Engineer: The target is a DUF3392 domain-containing protein from Pseudomonas. Its site is mostly helical and largely nonpolar, with some polar and charged residues.

Target sequence: MDYLLSLIAEASRWCRGHLAEIALALISTLLVMFGTEINNWMKQRLGNLPTFVRVPVLASASVSLYGAATTHLTPWVVKGLGQFNNYSLAPALLVGACLLGVLAERR

Starting minibinder, 65 residues: SKEEKKELKFGIRLFAFHRAFELAKEAEELKKRGYSPEEVEFYLHFTVAVEAFAAALLIQAIDNN

Predicted complex (target, then binder):
């Protein structure tokens, strides 16, 4: 029991030391995972522009949207992850990673 | 095959995770070296956004083939 608990605590300390990095990586992965839907939604808003205008506009708008998402969501993810203690952070992230894996498989 | 497409898409998503994590670590190193936090944060989020968009396009291209 004490050996396993010590291992979990060490893993949680590592995660807490890299909390901002983990949060950004999670948000980026979600954006990539749902990127097709996001990009298609943007195409609908642009209408029937010629291809040579549509592509640069879509790229610029999508990058702007993705950048706004990472800028604004990362602090909230960091705050939420910071609510876990030294024994629950690593297990919570493991569960989250598993859920993302299942979601990615379904997609 | 369908299985090959799923593995390739999973690899691209994993690569995007790894890239975002490494970019965030680099950003923290730049701030420690004394670079402006505002410029570093803009560079970080811009680069992450470009790479995420590119990954999403690549996944879309894989699904279309």

How do they meet?

Analyst: The structures and binding effects are all predictions, so they may be mistaken. On binder helix 1, K6, K9 and R13 meet the target's C-terminal end, F17 lies against target A25 and L26, and F21 against target W14, H18, E21 and I22. Binder helix 2 runs from target L24 and T70, past V63 and Y66, to T36 and N40.

Engineer: With that design as the reference, does F53R hurt binding?

Analyst: No, it is predicted to help. On helix 2, F53 touches target N39, A59, S62, V63 and Y66. Arginine keeps A59, S62 and Y66, while binder Q60 gains a hydrogen bond to target N39. A long chain with a polar tip may suit this partly polar patch. This mutant becomes the reference.

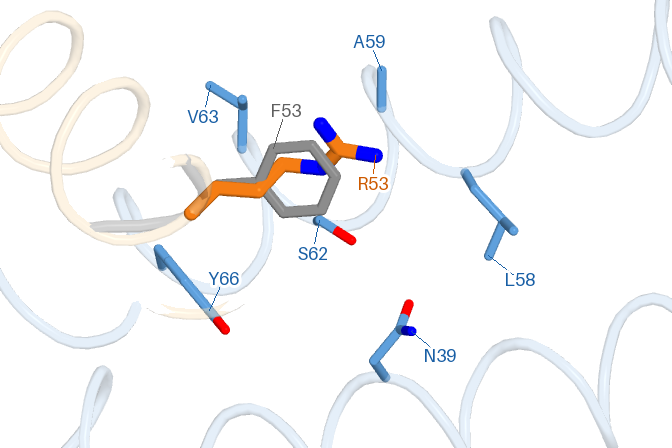
F53R, with the old side chain gray, the new one orange, and target residues including N39, S62 and Y66 blue. Here and below, any dashes link polar atoms that lie close in one sampled model; a bond that most other predictions lack is treated as absent in the text.

Engineer: What's the likely effect of I59L?

Analyst: A predicted loss in binding. Isoleucine on helix 2 only grazes target V32, while leucine rests against it, so the contacts don't explain the loss.

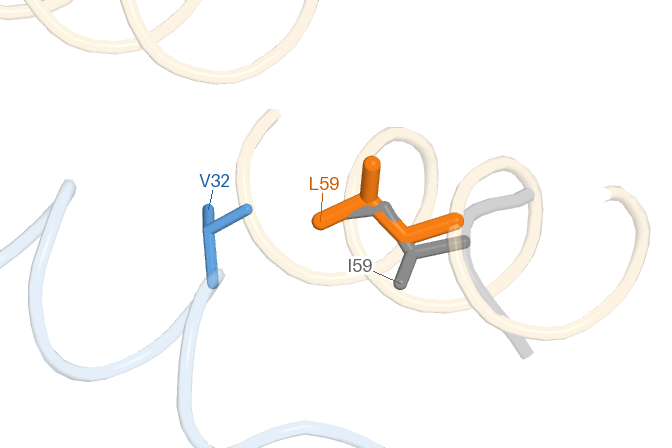
I59L beside target V32.

Engineer: Give a verdict on R53A: tighter, looser, or the same?

Analyst: Looser, as modelled. Alanine keeps target Y66 but gives up A59 and S62, suggesting that this position needs reach.

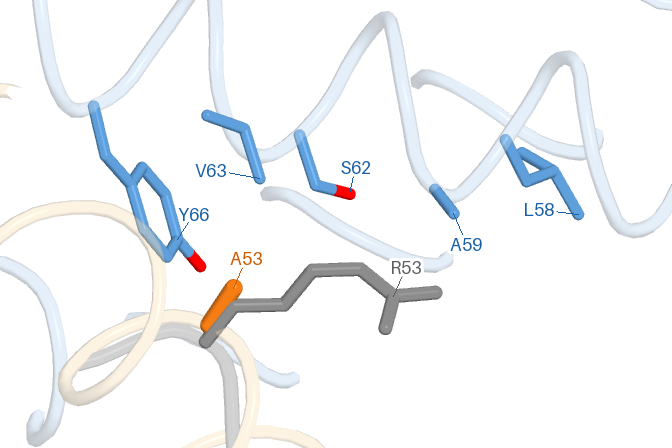
R53A with target A59, S62 and Y66.

Engineer: Does R13I hurt binding?

Analyst: Yes, it is predicted to. Binder R13 touches target M33 and A104 and hydrogen-bonds to the A104 backbone, though it sits near the like charge of target R107. Isoleucine keeps only M33. Losing A104 probably outweighs any relief from repulsion.

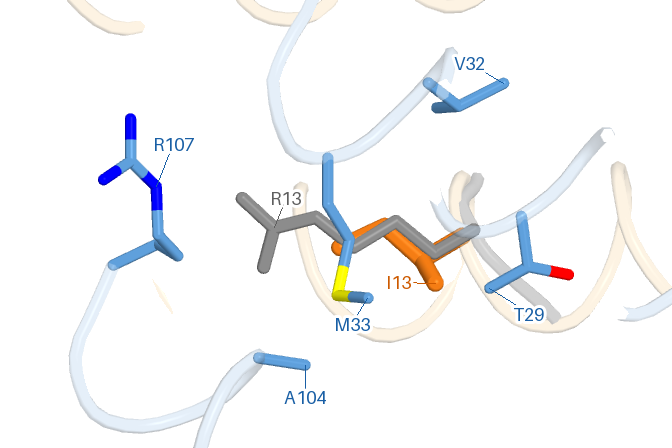
R13I with target M33, A104 and R107.

Engineer: What's the likely effect of A49V?

Analyst: A large predicted loss. On helix 2, A49 nestles against target V63 and Y66. The mutant cannot be placed reliably on the target, perhaps because there is no room for a branched side chain.

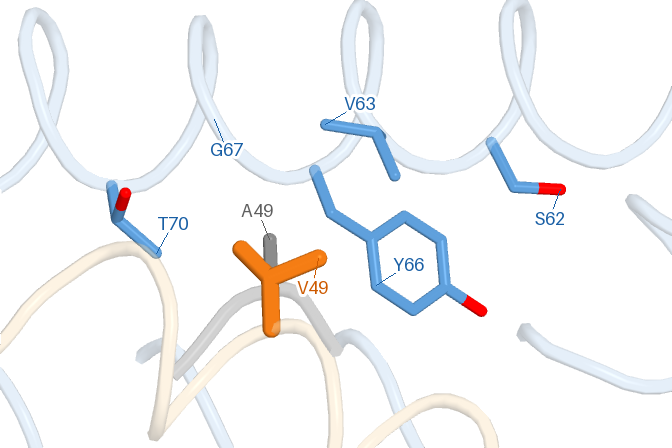
A49V with target V63, Y66 and G67.

Engineer: Your verdict on Q60F?

Analyst: Looser, by prediction. Both side chains touch target T36 from helix 2, but phenylalanine cannot make glutamine's hydrogen bonds to target N39 and N40, which is the probable cost. Binder R13 also no longer sits close to target R107.

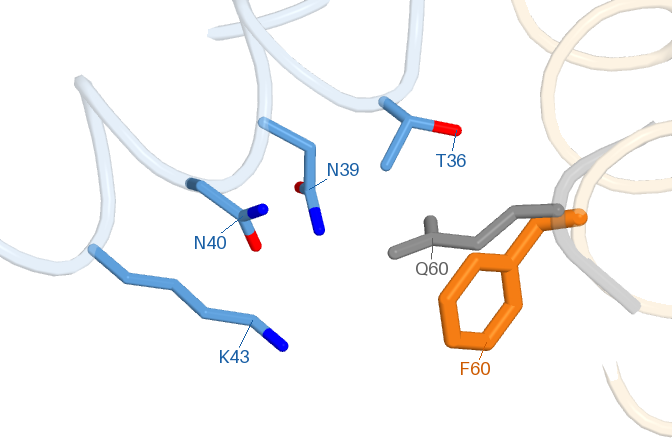
Q60F with target T36, N39 and N40.

Engineer: Does L44Y hurt binding?

Analyst: Yes, predicted binding falls sharply. Leucine and tyrosine both contact target L24 from helix 2, and binder A20 now touches it too. The contacts leave the drop unexplained, though a bulky ring may fit poorly.

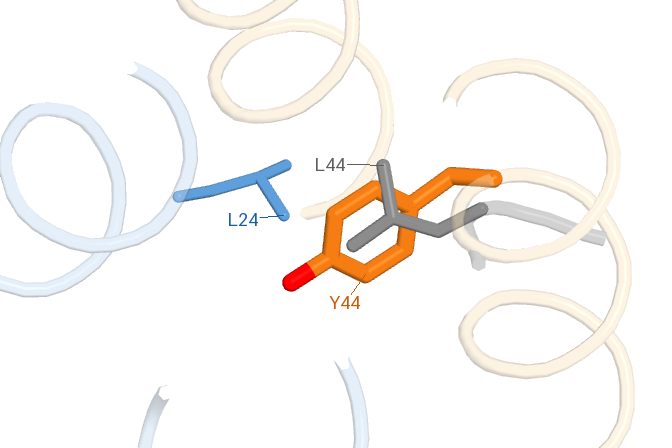
L44Y beside target L24.

Engineer: What's the likely effect of A24L?

Analyst: A large loss is expected. Binder A24, on helix 1, lies against target E21, and with leucine no dependable bound arrangement emerges. The helices may approach too closely for the bigger side chain.

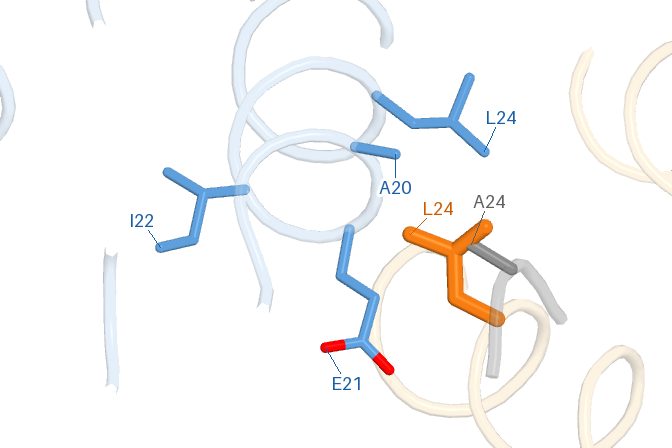
A24L with target E21, I22 and L24.

Engineer: Is R13E tighter, looser, or the same?

Analyst: Much looser, as computed. Glutamate keeps target M33 but loses A104, and binder K9 loses its hydrogen bond to the target R107 backbone. Binder R53 trades contact with target A59 for a hydrogen bond to target N39. A charge opposite to R107 looks attractive, but holding the target's tail seems to matter more.

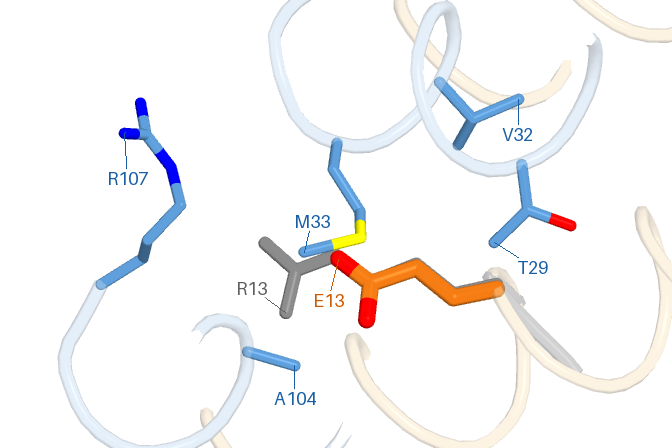
R13E with target M33, A104 and R107.

Engineer: Does K9E hurt binding?

Analyst: Yes, badly, in the prediction. Lysine donates a hydrogen bond to the target R107 backbone, whereas glutamate finds no lasting contact. Binder R13 also loses its bond to target A104, so these neighbouring bonds may support each other.

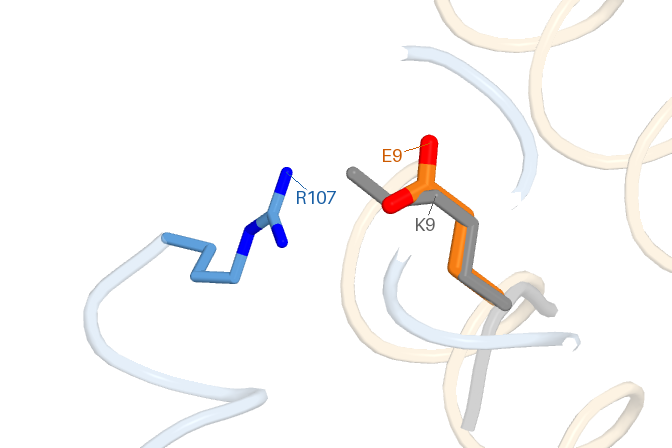
K9E beside target R107.

Engineer: What's the likely effect of V50A?

Analyst: Weaker predicted binding. Valine on helix 2 sits against target V63, which alanine hardly reaches, and binder Q60 loses its hydrogen bond to target N39. Valine's nonpolar bulk may help seat the helix.

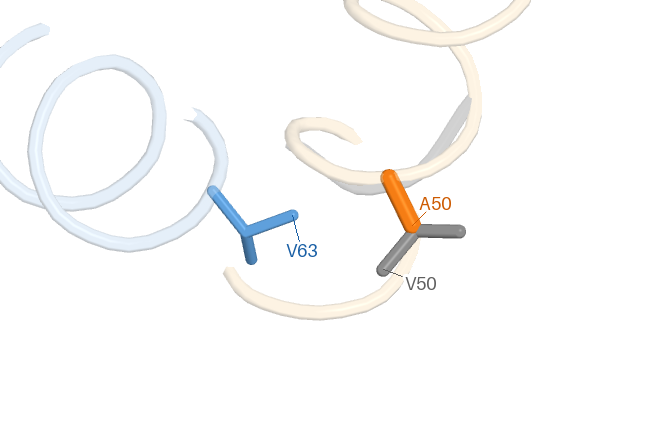
V50A beside target V63.

Engineer: Give a verdict on E28L.

Analyst: Far looser, as modelled. Both the old and new binder side chains only brush target E21, so the contacts offer no explanation.

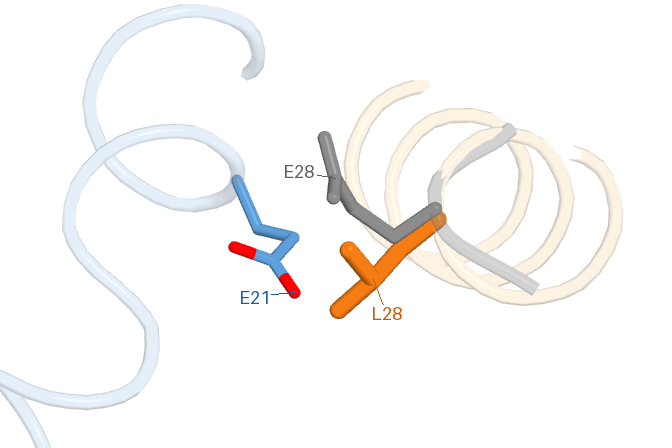
E28L beside target E21.

Engineer: Does K6T hurt binding?

Analyst: Yes, a loss is predicted. Binder K6 forms a salt bridge with target E105 in the starting design, though it only skims that residue in the reference. Threonine makes no steady contact, and binder R13 is no longer near target R107. Lost charge attraction to E105 is a plausible cause.

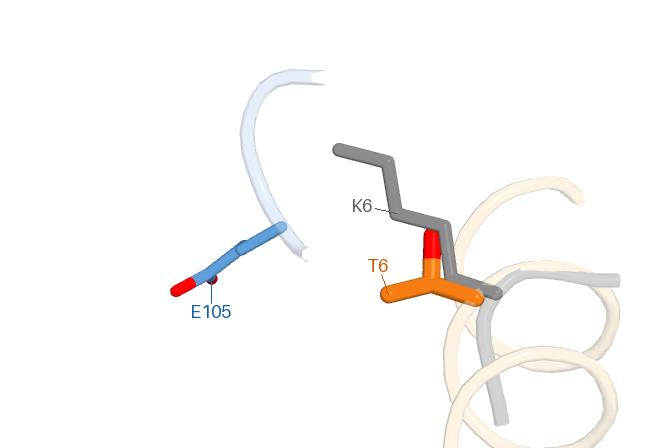
K6T beside target E105.

Engineer: What's the likely effect of L44W?

Analyst: A large computed loss. Leucine rests on target L24, while the tryptophan mutant has no trustworthy placement. Together with tyrosine, this suggests that large aromatics don't fit here.

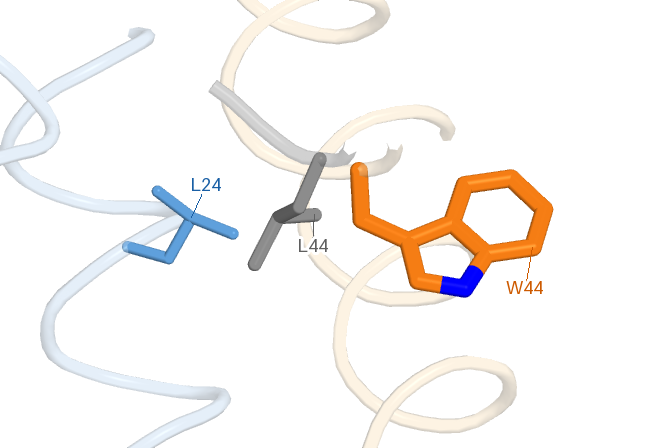
L44W beside target L24.

Engineer: And R13Y: tighter, looser, or the same?

Analyst: Tighter, by prediction. Tyrosine keeps target M33 and A104, adds V32 and removes the like charge near R107. The backbone hydrogen bond goes, as does binder A56's contact with target G35. Unlike isoleucine and glutamate, the ring still spans M33 and A104, so that reach may matter more than the bond. This mutant, which retains F53R, becomes the reference.

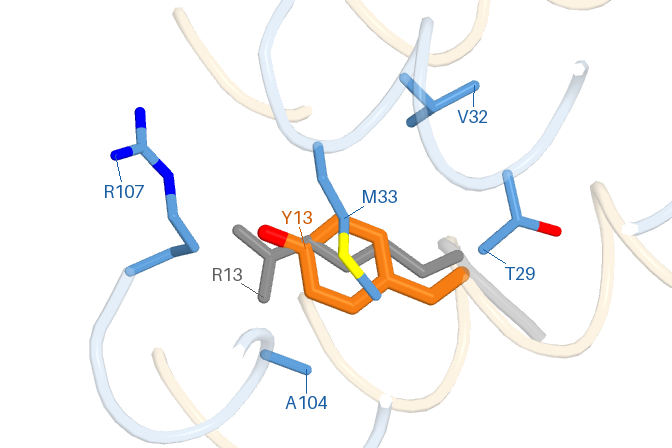
R13Y with target V32, M33, A104 and R107.

Engineer: Does A52W hurt binding?

Analyst: Yes, a steep loss is predicted. On helix 2, alanine touches target Y66. Tryptophan adds target L31, V32, G35, I38 and S62, with a hydrogen bond to the L31 backbone, and binder A56 regains target G35. But binder V48 shifts from target L24 to Y66, binder H45 loses target T71, and binder V50 loses target V63. The ring may wedge the rest of the helix out of place.

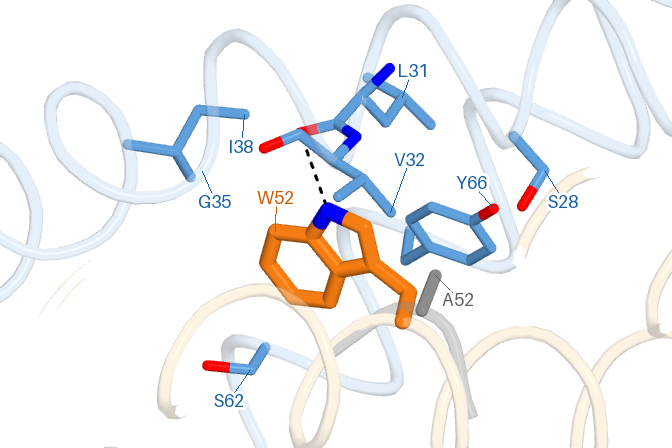
A52W with target L31, V32, I38 and Y66.

Engineer: What's the likely effect of A52L?

Analyst: A predicted gain. Leucine keeps target Y66 and reaches S28. Binder A16, A20 and A56 also gain contact with target V32, L24 and G35, respectively. Leucine seems to fill space that alanine leaves empty, without tryptophan's disruption. This substitution joins the reference.

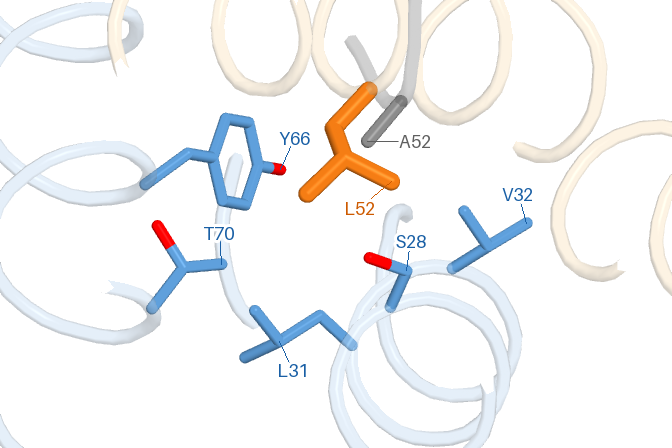
A52L with target S28 and Y66.

Engineer: Your verdict on K25L?

Analyst: About the same predicted binding. On helix 1, lysine scarcely meets target E21, while leucine lies against it. However, binder E28 now sits near that same negative residue, and the effects may cancel. The reference keeps K25.

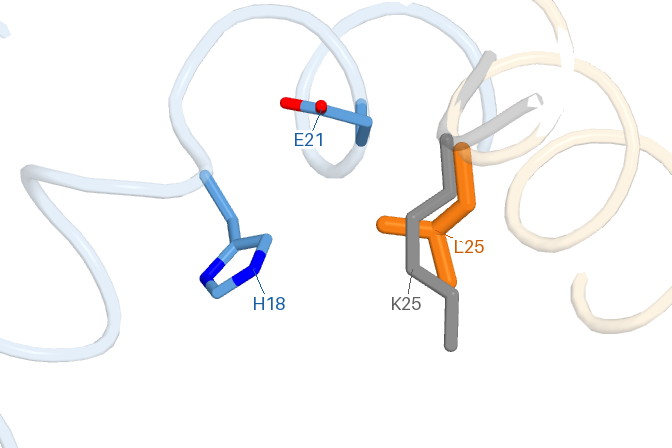
K25L with target H18 and E21.

Engineer: Which design comes out best overall?

Analyst: F53R+R13Y+A52L, which is predicted to bind far better than the start, with a confidently modelled interface.

Its sequence: SKEEKKELKFGIYLFAFHRAFELAKEAEELKKRGYSPEEVEFYLHFTVAVELRAAALLIQAIDNN

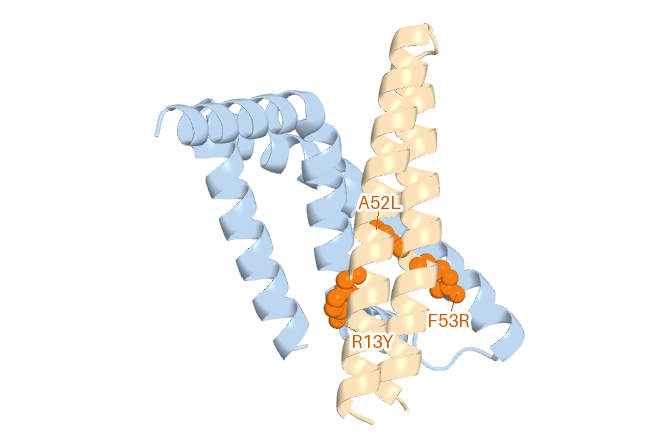
The final complex, with the target pale blue, the binder pale orange, and side chains that differ from the start as orange spheres.

Engineer: So what does this target want from a binder?

Analyst: On binder helix 1, the predictions favor lysines at 6 and 9 for target E105 and the R107 backbone, and tyrosine at 13 across target V32, M33 and A104. On helix 2, they favor medium aliphatic side chains at L44, V50 and L52. They also favor the long, polar-tipped R53, which hydrogen-bonds to target S62 in the final design, and the Q60 amide for target N39 and N40. Binder F17, F21 and H45 carry part of the interface too, but no substitution tests them.

The predictions argue against enlarging binder A24 or A49, putting large rings at 44 or 52, placing glutamate at 9 or 13, trimming 50 or 53 to alanine, or removing the hydrogen bonds at 60. They also prefer binder E28 and I59 to leucine, for reasons the contacts don't reveal. Added contacts appear to pay only when the rest of the interface stays seated.